Researcher: The target is the helix-turn-helix domain of DnaA, the bacterial replication initiator, from Pedobacter.

Its sequence is: MKNIKEYKSIKTYTADLQLSRLELITDFVVYEYKIDRAELFSRTRKRVISEARRKIAFLGRMFYNISGDIIAKYLHVNNEWICQLIYTAWDYVSVDKEYYEEIQKLMVKLQMYHNVTLKPLI

The starting design is a 63-residue minibinder: MRRERRRRRRRRRRLRRAAPRIFQEIVQELFDAADEEDEEAEQIVVQIAFQLFPAIISILHSL

Predicted structure:
Amino acid sequence: MKNIKEYKSIKTYTADLQLSRLELITDFVVYEYKIDRAELFSRTRKRVISEARRKIAFLGRMFYNISGDIIAKYLHVNNEWICQLIYTAWDYVSVDKEYYEEIQKLMVKLQMYHNVTLKPLI
Amino acid sequence: MRRERRRRRRRRRRLRRAAPRIFQEIVQELFDAADEEDEEAEQIVVQIAFQLFPAIISILHSL
Repeated sequence: MKNIKEYKSIKTYTADLQLSRLELITDFVVYEYKIDRAELFSRTRKRVISEARRKIAFLGRMFYNISGDIIAKYLHVNNEWICQLIYTAWDYVSVDKEYYEEIQKLMVKLQMYHNVTLKPLI
Repeated sequence: MRRERRRRRRRRRRLRRAAPRIFQEIVQELFDAADEEDEEAEQIVVQIAFQLFPAIISILHSL
């Protein structure tokens, strides 16, 4: 019998579901910040794109339980870079009140976006 | 007294460094408890995680 940690991991979600939620977060961030979606997957170091990647990785990993491996593959970066993005975001929210407030506003808007996008009943 | 203050400060730094992992473990447990086919359960888990985040940050700031 599998141990509790492995069993939990298998039960939580599939890769397809995680990618679906990553697409939802990406669409939201692209809209919110008016960025070029293609640049997210490029090698650009533009600050606005780098910050968008950080927000996508942070929101996906921390609130949607999306694995770092899937986020890294999605954004075309290695796993170490994804870890850096996420932990840097934690550092920012811990010391920078403006960054923390921005993340809180994003969370509220993302929750509203999630509810409208995934529950259209016809 | 000074040694005790130094010990408290080191503990607070350890807690701050561990906060992302602790947060992530709690969220993982919530997702594991939810039925993945139930989108309402997922939305509730995400909502709980969004509410937990400011509580965790508040604790970190109080250290």

Where does it sit on the target?

Modeller: On a mostly helical surface, where the binder's F23 and F53 reach a hydrophobic patch around the target's F63 and W90. The binder's first helix also meets target Y87, M62 and N65, while its second runs past Y100, M107, H114 and R21. All structures and effects here come from computation, with none measured experimentally.

Researcher: Each mutant is compared with the template, the best design so far. What does Q28R+E42V do to the starting design?

Modeller: It is predicted to stabilize the complex. In the first helix, R28 gives up glutamine's hydrogen bond to target N65. In the second, V42 stays against target R21 but loses the salt bridge. Meanwhile, the binder's E36 backbone gains a hydrogen bond to that arginine, and its E39 reaches target L118. These gains may outweigh the losses, though neither mutation can be credited alone. Both enter the template.

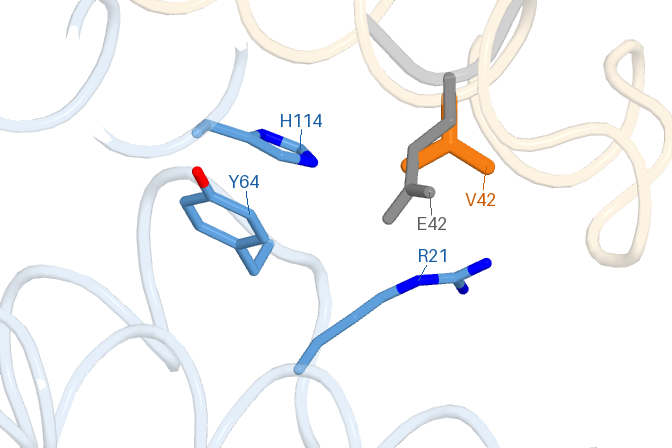
E42V is shown with the old side chain in gray, the new one in orange, and target R21, Y64 and H114 in blue. Dashes in these pictures mark polar contacts in a single prediction; the discussion ignores those that don't recur across predictions.

Researcher: How does R16Y+H61W fare?

Modeller: Predicted binding is about the same, so the template stays. Tyrosine at 16 rests on target S94 as arginine does. Near the binder's end, W61 lies against target S94 and K97 but lacks histidine's hydrogen bonds to the V93 and S94 backbone. Binder I57 also loses target W90 and V93.

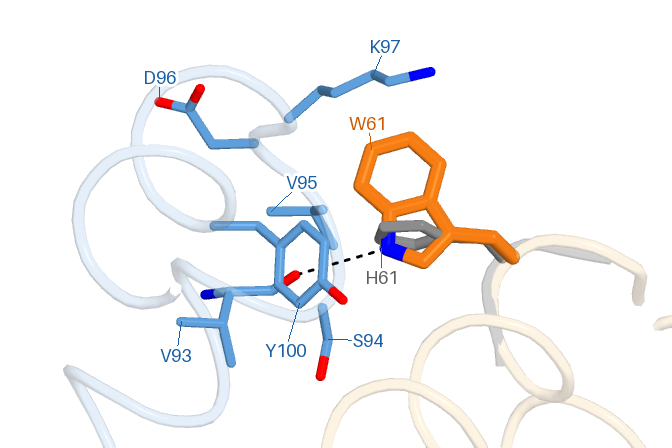
H61W is shown beside target V93, S94 and K97.

Researcher: And V46L+P54N, both in the second helix?

Modeller: This pair is predicted to boost binding. The longer L46 keeps target Y64 and reaches F63, although binder A49 and F50 lose that ring. Where proline only grazes the surface, N54 hydrogen-bonds to target Y100 and Q104. Replacing proline also restores a backbone NH, which plausibly helps the helix. The contributions can't be separated, and both mutations are carried forward.

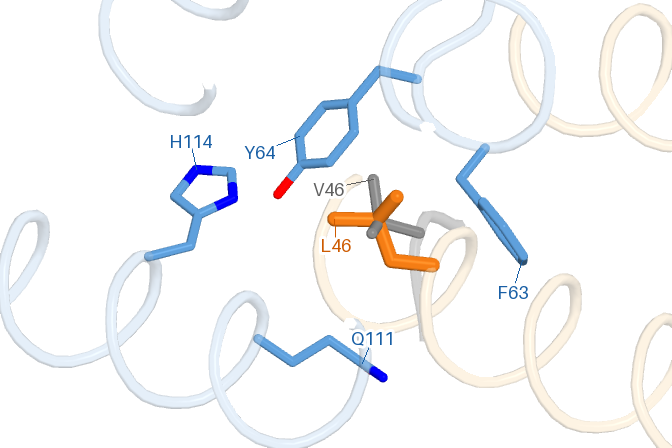
V46L is shown with target F63, Y64, Q111 and H114.

Researcher: What about A19L+Q24R in the first helix?

Modeller: It is computed to be neutral and isn't kept. L19 touches target W90, as alanine already does. R24 preserves glutamine's contact with target M62 and hydrogen bond to Y87. It also reaches target R61, but the like charges may cancel any benefit.

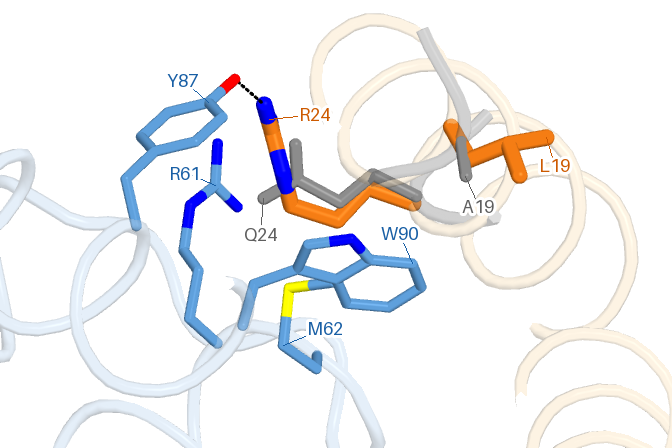
A19L+Q24R is shown with target R61, M62, Y87 and W90.

Researcher: What comes of E40P+F50W?

Modeller: Predicted binding hardly moves, and the template stands. E40 only brushes target K119, so proline has little contact to forfeit. At 50, tryptophan keeps target M107 and exchanges Q104 and V108 for F63.

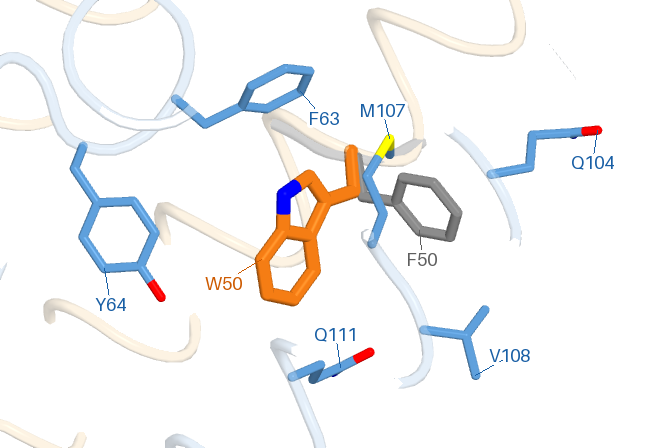
F50W is shown among target F63, Q104, M107 and V108.

Researcher: And R16A+F31W?

Modeller: The complex is predicted to be about as stable, so neither is adopted. W31 retains target Y64 and N65, adds Y13, and hydrogen-bonds to the F63 backbone. However, A16 largely withdraws from target S94 and V95, and binder Q43 loses its hydrogen bond to target H114. Gains and losses may offset each other.

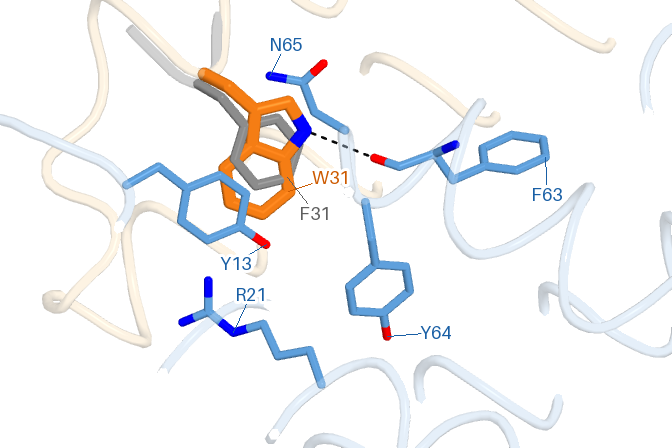
F31W is shown with target Y13, F63, Y64 and N65.

Researcher: What does P20H+R28G do?

Modeller: Predicted binding is stronger, and this mutant becomes the template. H20 keeps proline's contacts with target Y87 and W90 and extends to M62. Position 28 only skims target N65, before and after. Elsewhere, the binder's R16 backbone gains a hydrogen bond to target W90, and its F31 reaches target F63. A larger side chain at 20, or relief from proline in the first helix, could explain the gain, but neither mutation is isolated.

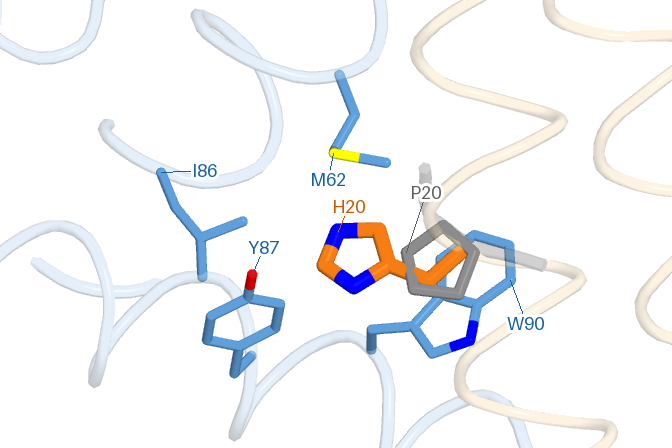
P20H is shown beside target M62, I86, Y87 and W90.

Researcher: How about A19L+H20M?

Modeller: The pair is computed to make little difference and is set aside. Methionine covers the same target residues as histidine, plus I86, suggesting that this spot doesn't require a ring. Leucine at 19, like alanine, hardly reaches target W90.

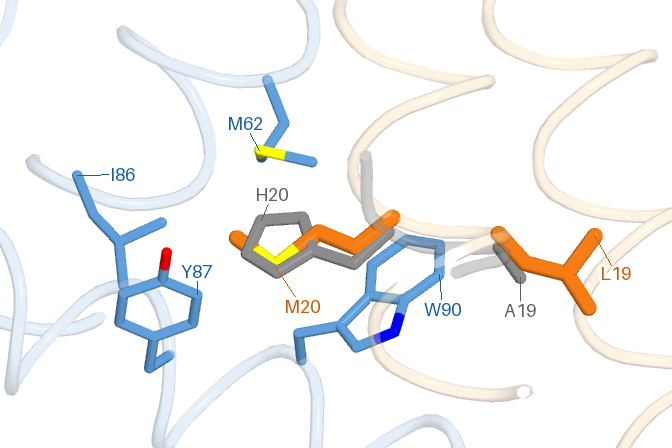
A19L+H20M is shown with target M62, I86, Y87 and W90.

Researcher: And V42P+L60V?

Modeller: That is computed to be unfavorable, so the template is retained. P42 still leans on target R21, and V60 settles against target S94. But binder E36 loses its backbone hydrogen bond to target R21, and binder E39 loses its salt bridge to R21 and hydrogen bond to H114. Proline may distort the early part of the second helix and displace these neighbours, though L60V could contribute.

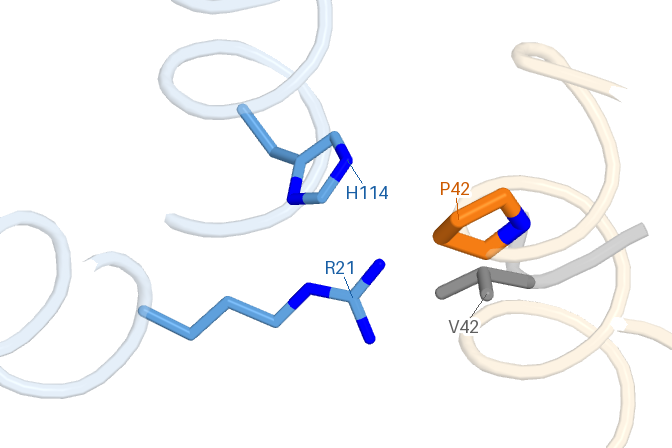
V42P is shown next to target R21 and H114.

Researcher: What happens with H20M+F50L?

Modeller: Predicted binding is similar, and neither is kept. M20 again adds target I86. The smaller L50 holds target M107 and V108 but lets go of Q104, which also loses its hydrogen bond with binder N54. New hydrogen bonding between binder Q43 and target Q111 may compensate.

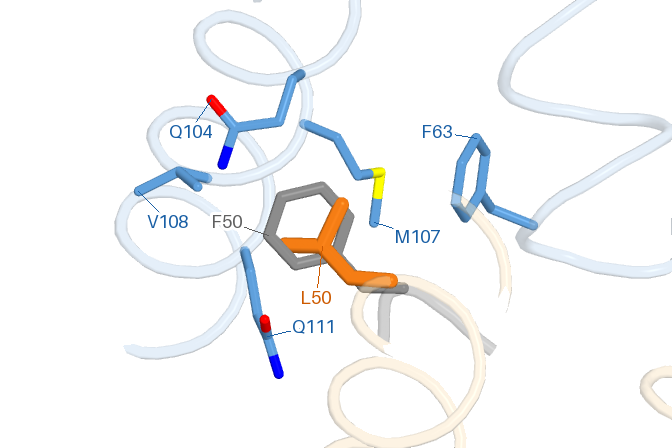
F50L is shown with target Q104, M107, V108 and Q111.

Researcher: And with G28S+F50N?

Modeller: Again the computed effect is neutral, leaving the template alone. S28 remains at the fringe of target N65. N50 keeps target M107 and trades Q104 and V108 for a hydrogen bond to Q111. This part of the target mixes polar and nonpolar groups, which may be why it accepts such different side chains.

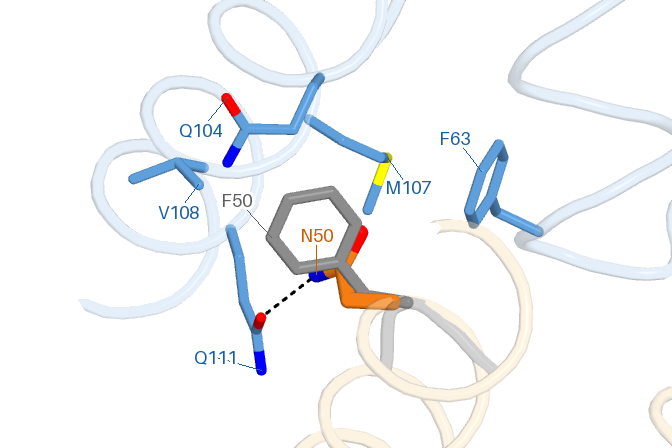
F50N is shown with target Q104, M107, V108 and Q111.

Researcher: How does E36D+L46R compare?

Modeller: It is predicted to leave stability about the same and isn't adopted. In the binder's loop, D36 loses the backbone hydrogen bond to target R21. R46 lies along target F63, Y64 and M107 and hydrogen-bonds to the F63 backbone, so arginine's long hydrocarbon stem may stand in for leucine.

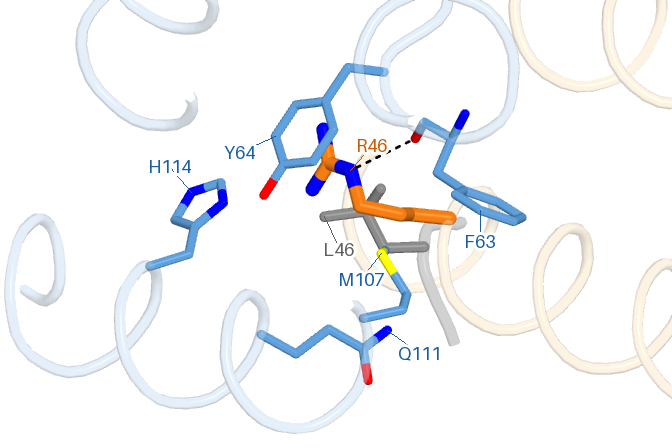
L46R is shown beside target F63, Y64 and M107.

Researcher: What about A49P+L60I?

Modeller: It is predicted to destabilize the complex greatly and is discarded. P49 and I60 actually make fuller contact with target F63 and S94, respectively. Yet binder E39 and Q43 lose their hydrogen bonds to target H114, and binder L46 loses F63. Proline in the middle of the second helix is the likelier cause, since it interrupts backbone hydrogen bonding, but the pairing leaves that unproven.

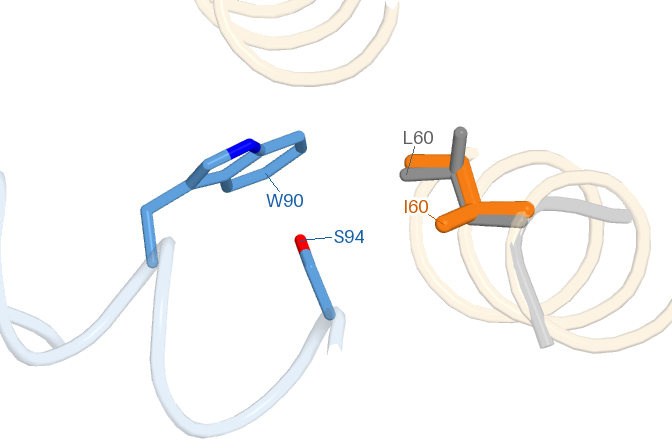
L60I is shown near target W90 and S94.

Researcher: And R16A+E37H?

Modeller: Predicted binding is essentially unchanged, as is the template. A16 sheds arginine's contacts with target S94 and V95 but keeps the hydrogen bond to W90, which uses the binder's backbone. In the loop, H37 touches target L17 where glutamate touches Y13.

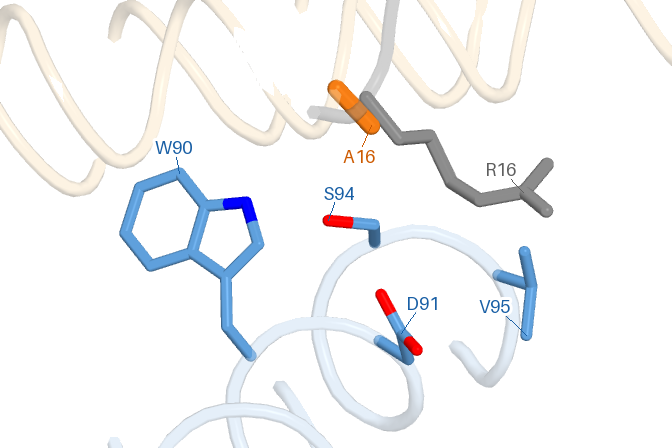
R16A is shown with target W90, D91, S94 and V95.

Researcher: What does E36R+E39K do?

Modeller: It is predicted to diminish binding sharply, so both glutamates stay. R36 keeps the backbone hydrogen bond to target R21 and adds contacts with K11 and Y13. K39, however, has no lasting contact, losing the salt bridge to target R21, the hydrogen bond to H114 and the packing against L118. Contacts shift as far away as binder R16. A positive charge at 39 probably suits the target's arginine poorly, although both charges are reversed together.

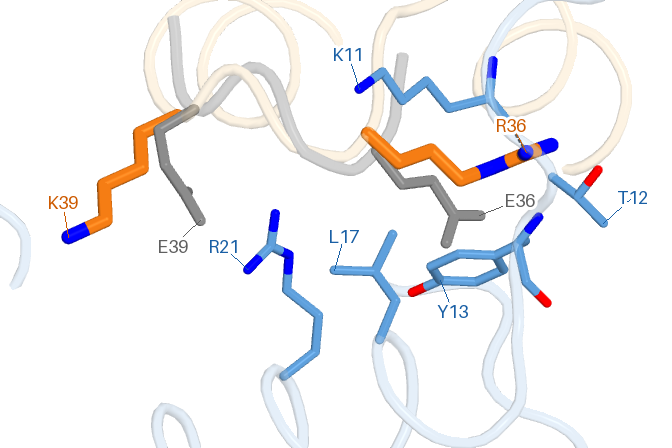
E36R+E39K is shown with the old binder laid onto the new pose, near target K11, Y13, L17 and R21.

Researcher: And E39D+N54T?

Modeller: This mutant is computed to be on a par with the template and doesn't replace it. D39 preserves the links to target R21, H114 and L118, consistent with charge mattering more than length. T54 loses the hydrogen bonds to target Y100 and Q104, so any earlier benefit from P54N may owe more to removing proline.

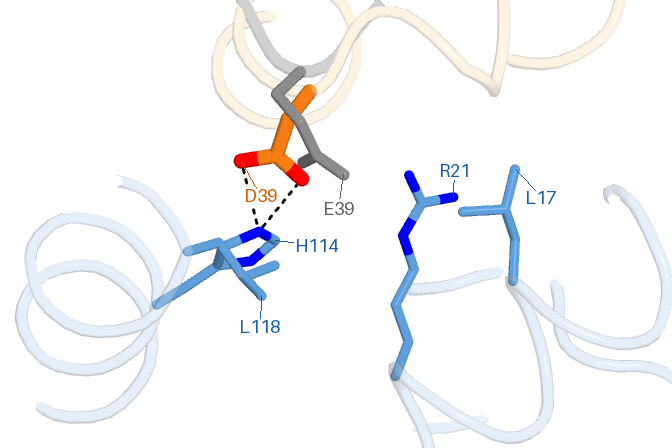
E39D is shown with target L17, R21, H114 and L118.

Researcher: How does F31H+V42Y fare?

Modeller: Predicted binding stays level, and the pair isn't kept. H31 swaps packing against target F63 for a hydrogen bond to its backbone. Y42 keeps target R21, reaches Y64 and H114, and hydrogen-bonds to the Y64 backbone. The contacts don't clearly explain why this brings no gain.

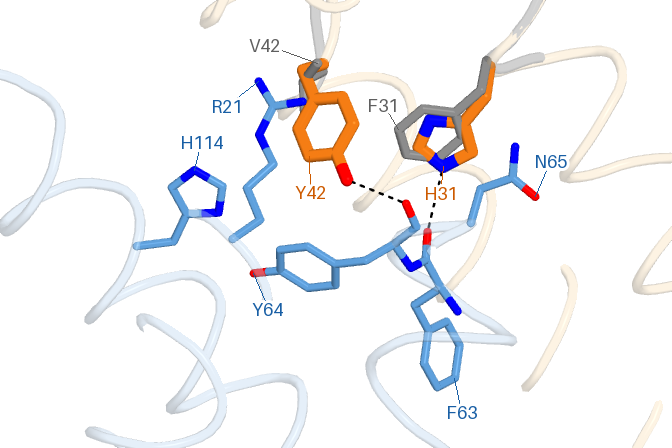
F31H+V42Y is shown with target R21, F63, Y64, N65 and H114.

Researcher: What about Q24L+H61L?

Modeller: Little change in stability is predicted, so the template holds. L24 touches target R61 as well as M62. L61 cannot make histidine's hydrogen bonds to the target backbone, but it keeps S94, K97 and Y100 and adds V95, perhaps compensating through nonpolar contact.

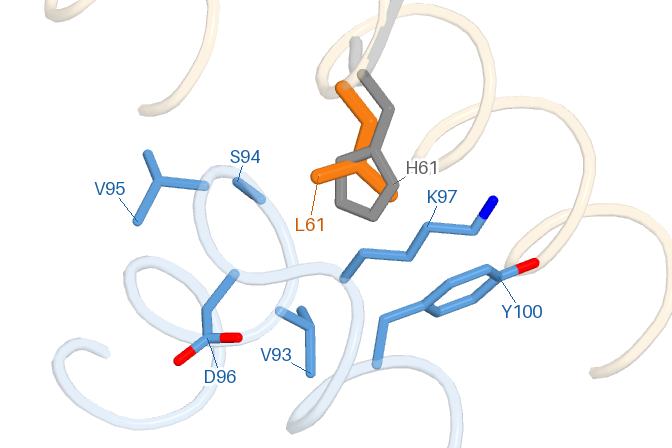
H61L is shown among target S94, V95, K97 and Y100.

Researcher: And F31Y+H61L?

Modeller: It too is computed to be neutral and isn't carried forward. Y31 keeps target F63, Y64 and N65 and adds a hydrogen bond to the F63 backbone. L61 again trades hydrogen bonds for broader contact, here including target D96, while binder Q43 loses its bond to target H114.

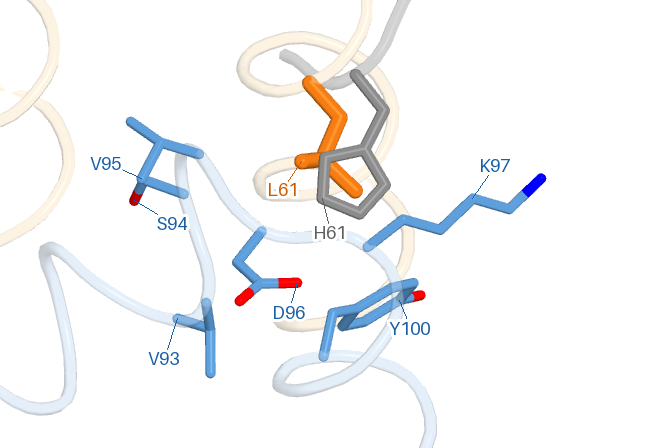
H61L is shown with target S94, V95, D96, K97 and Y100.

Researcher: Which design is best overall?

Modeller: The one carrying P20H+Q28G+E42V+V46L+P54N. Its predicted binding is far stronger than the starting design's, and its interface is modelled with confidence.

Its sequence is: MRRERRRRRRRRRRLRRAAHRIFQEIVGELFDAADEEDEEAVQIVLQIAFQLFNAIISILHSL

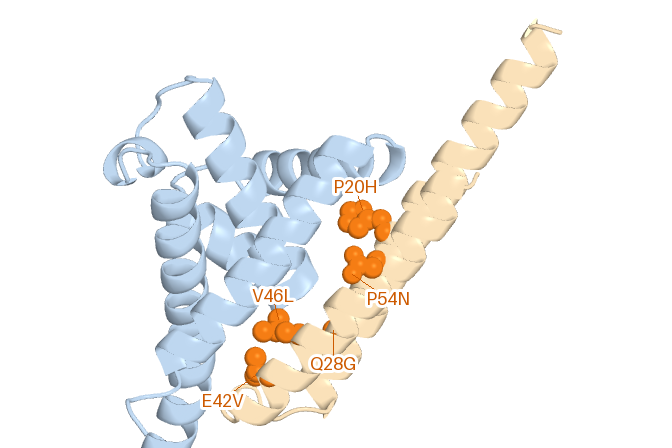
The whole final complex is shown with the target in pale blue, the binder in pale orange, and side chains that differ from the start as orange spheres.

Researcher: So what does this target want from a binder?

Modeller: The predictions favor a hydrophobic centre with an acidic anchor at one edge. Binder F23, F53, I56 and I57 cover the patch around target F63 and W90, though no mutant tests them. Beside them, the favored designs have histidine or methionine at binder position 20, an aromatic ring at 31, and a long side chain such as leucine at 46. At 39, either glutamate or aspartate engages target R21 and H114, while 42 needs no charge and accepts valine or tyrosine. Binder positions 16, 24, 50 and 61 tolerate varied chemistry, and extra contacts alone often bring no predicted gain.

The predictions argue against reversing the charges at 36 and 39 together, and against proline along the contacting stretches of the helices. Mutants removing it at 20 or 54 are computed to be favorable and those adding it at 42 or 49 unfavorable, although it is tolerated at 40, near the start of the second helix. Since all mutations come in pairs, these single-position lessons remain inferences.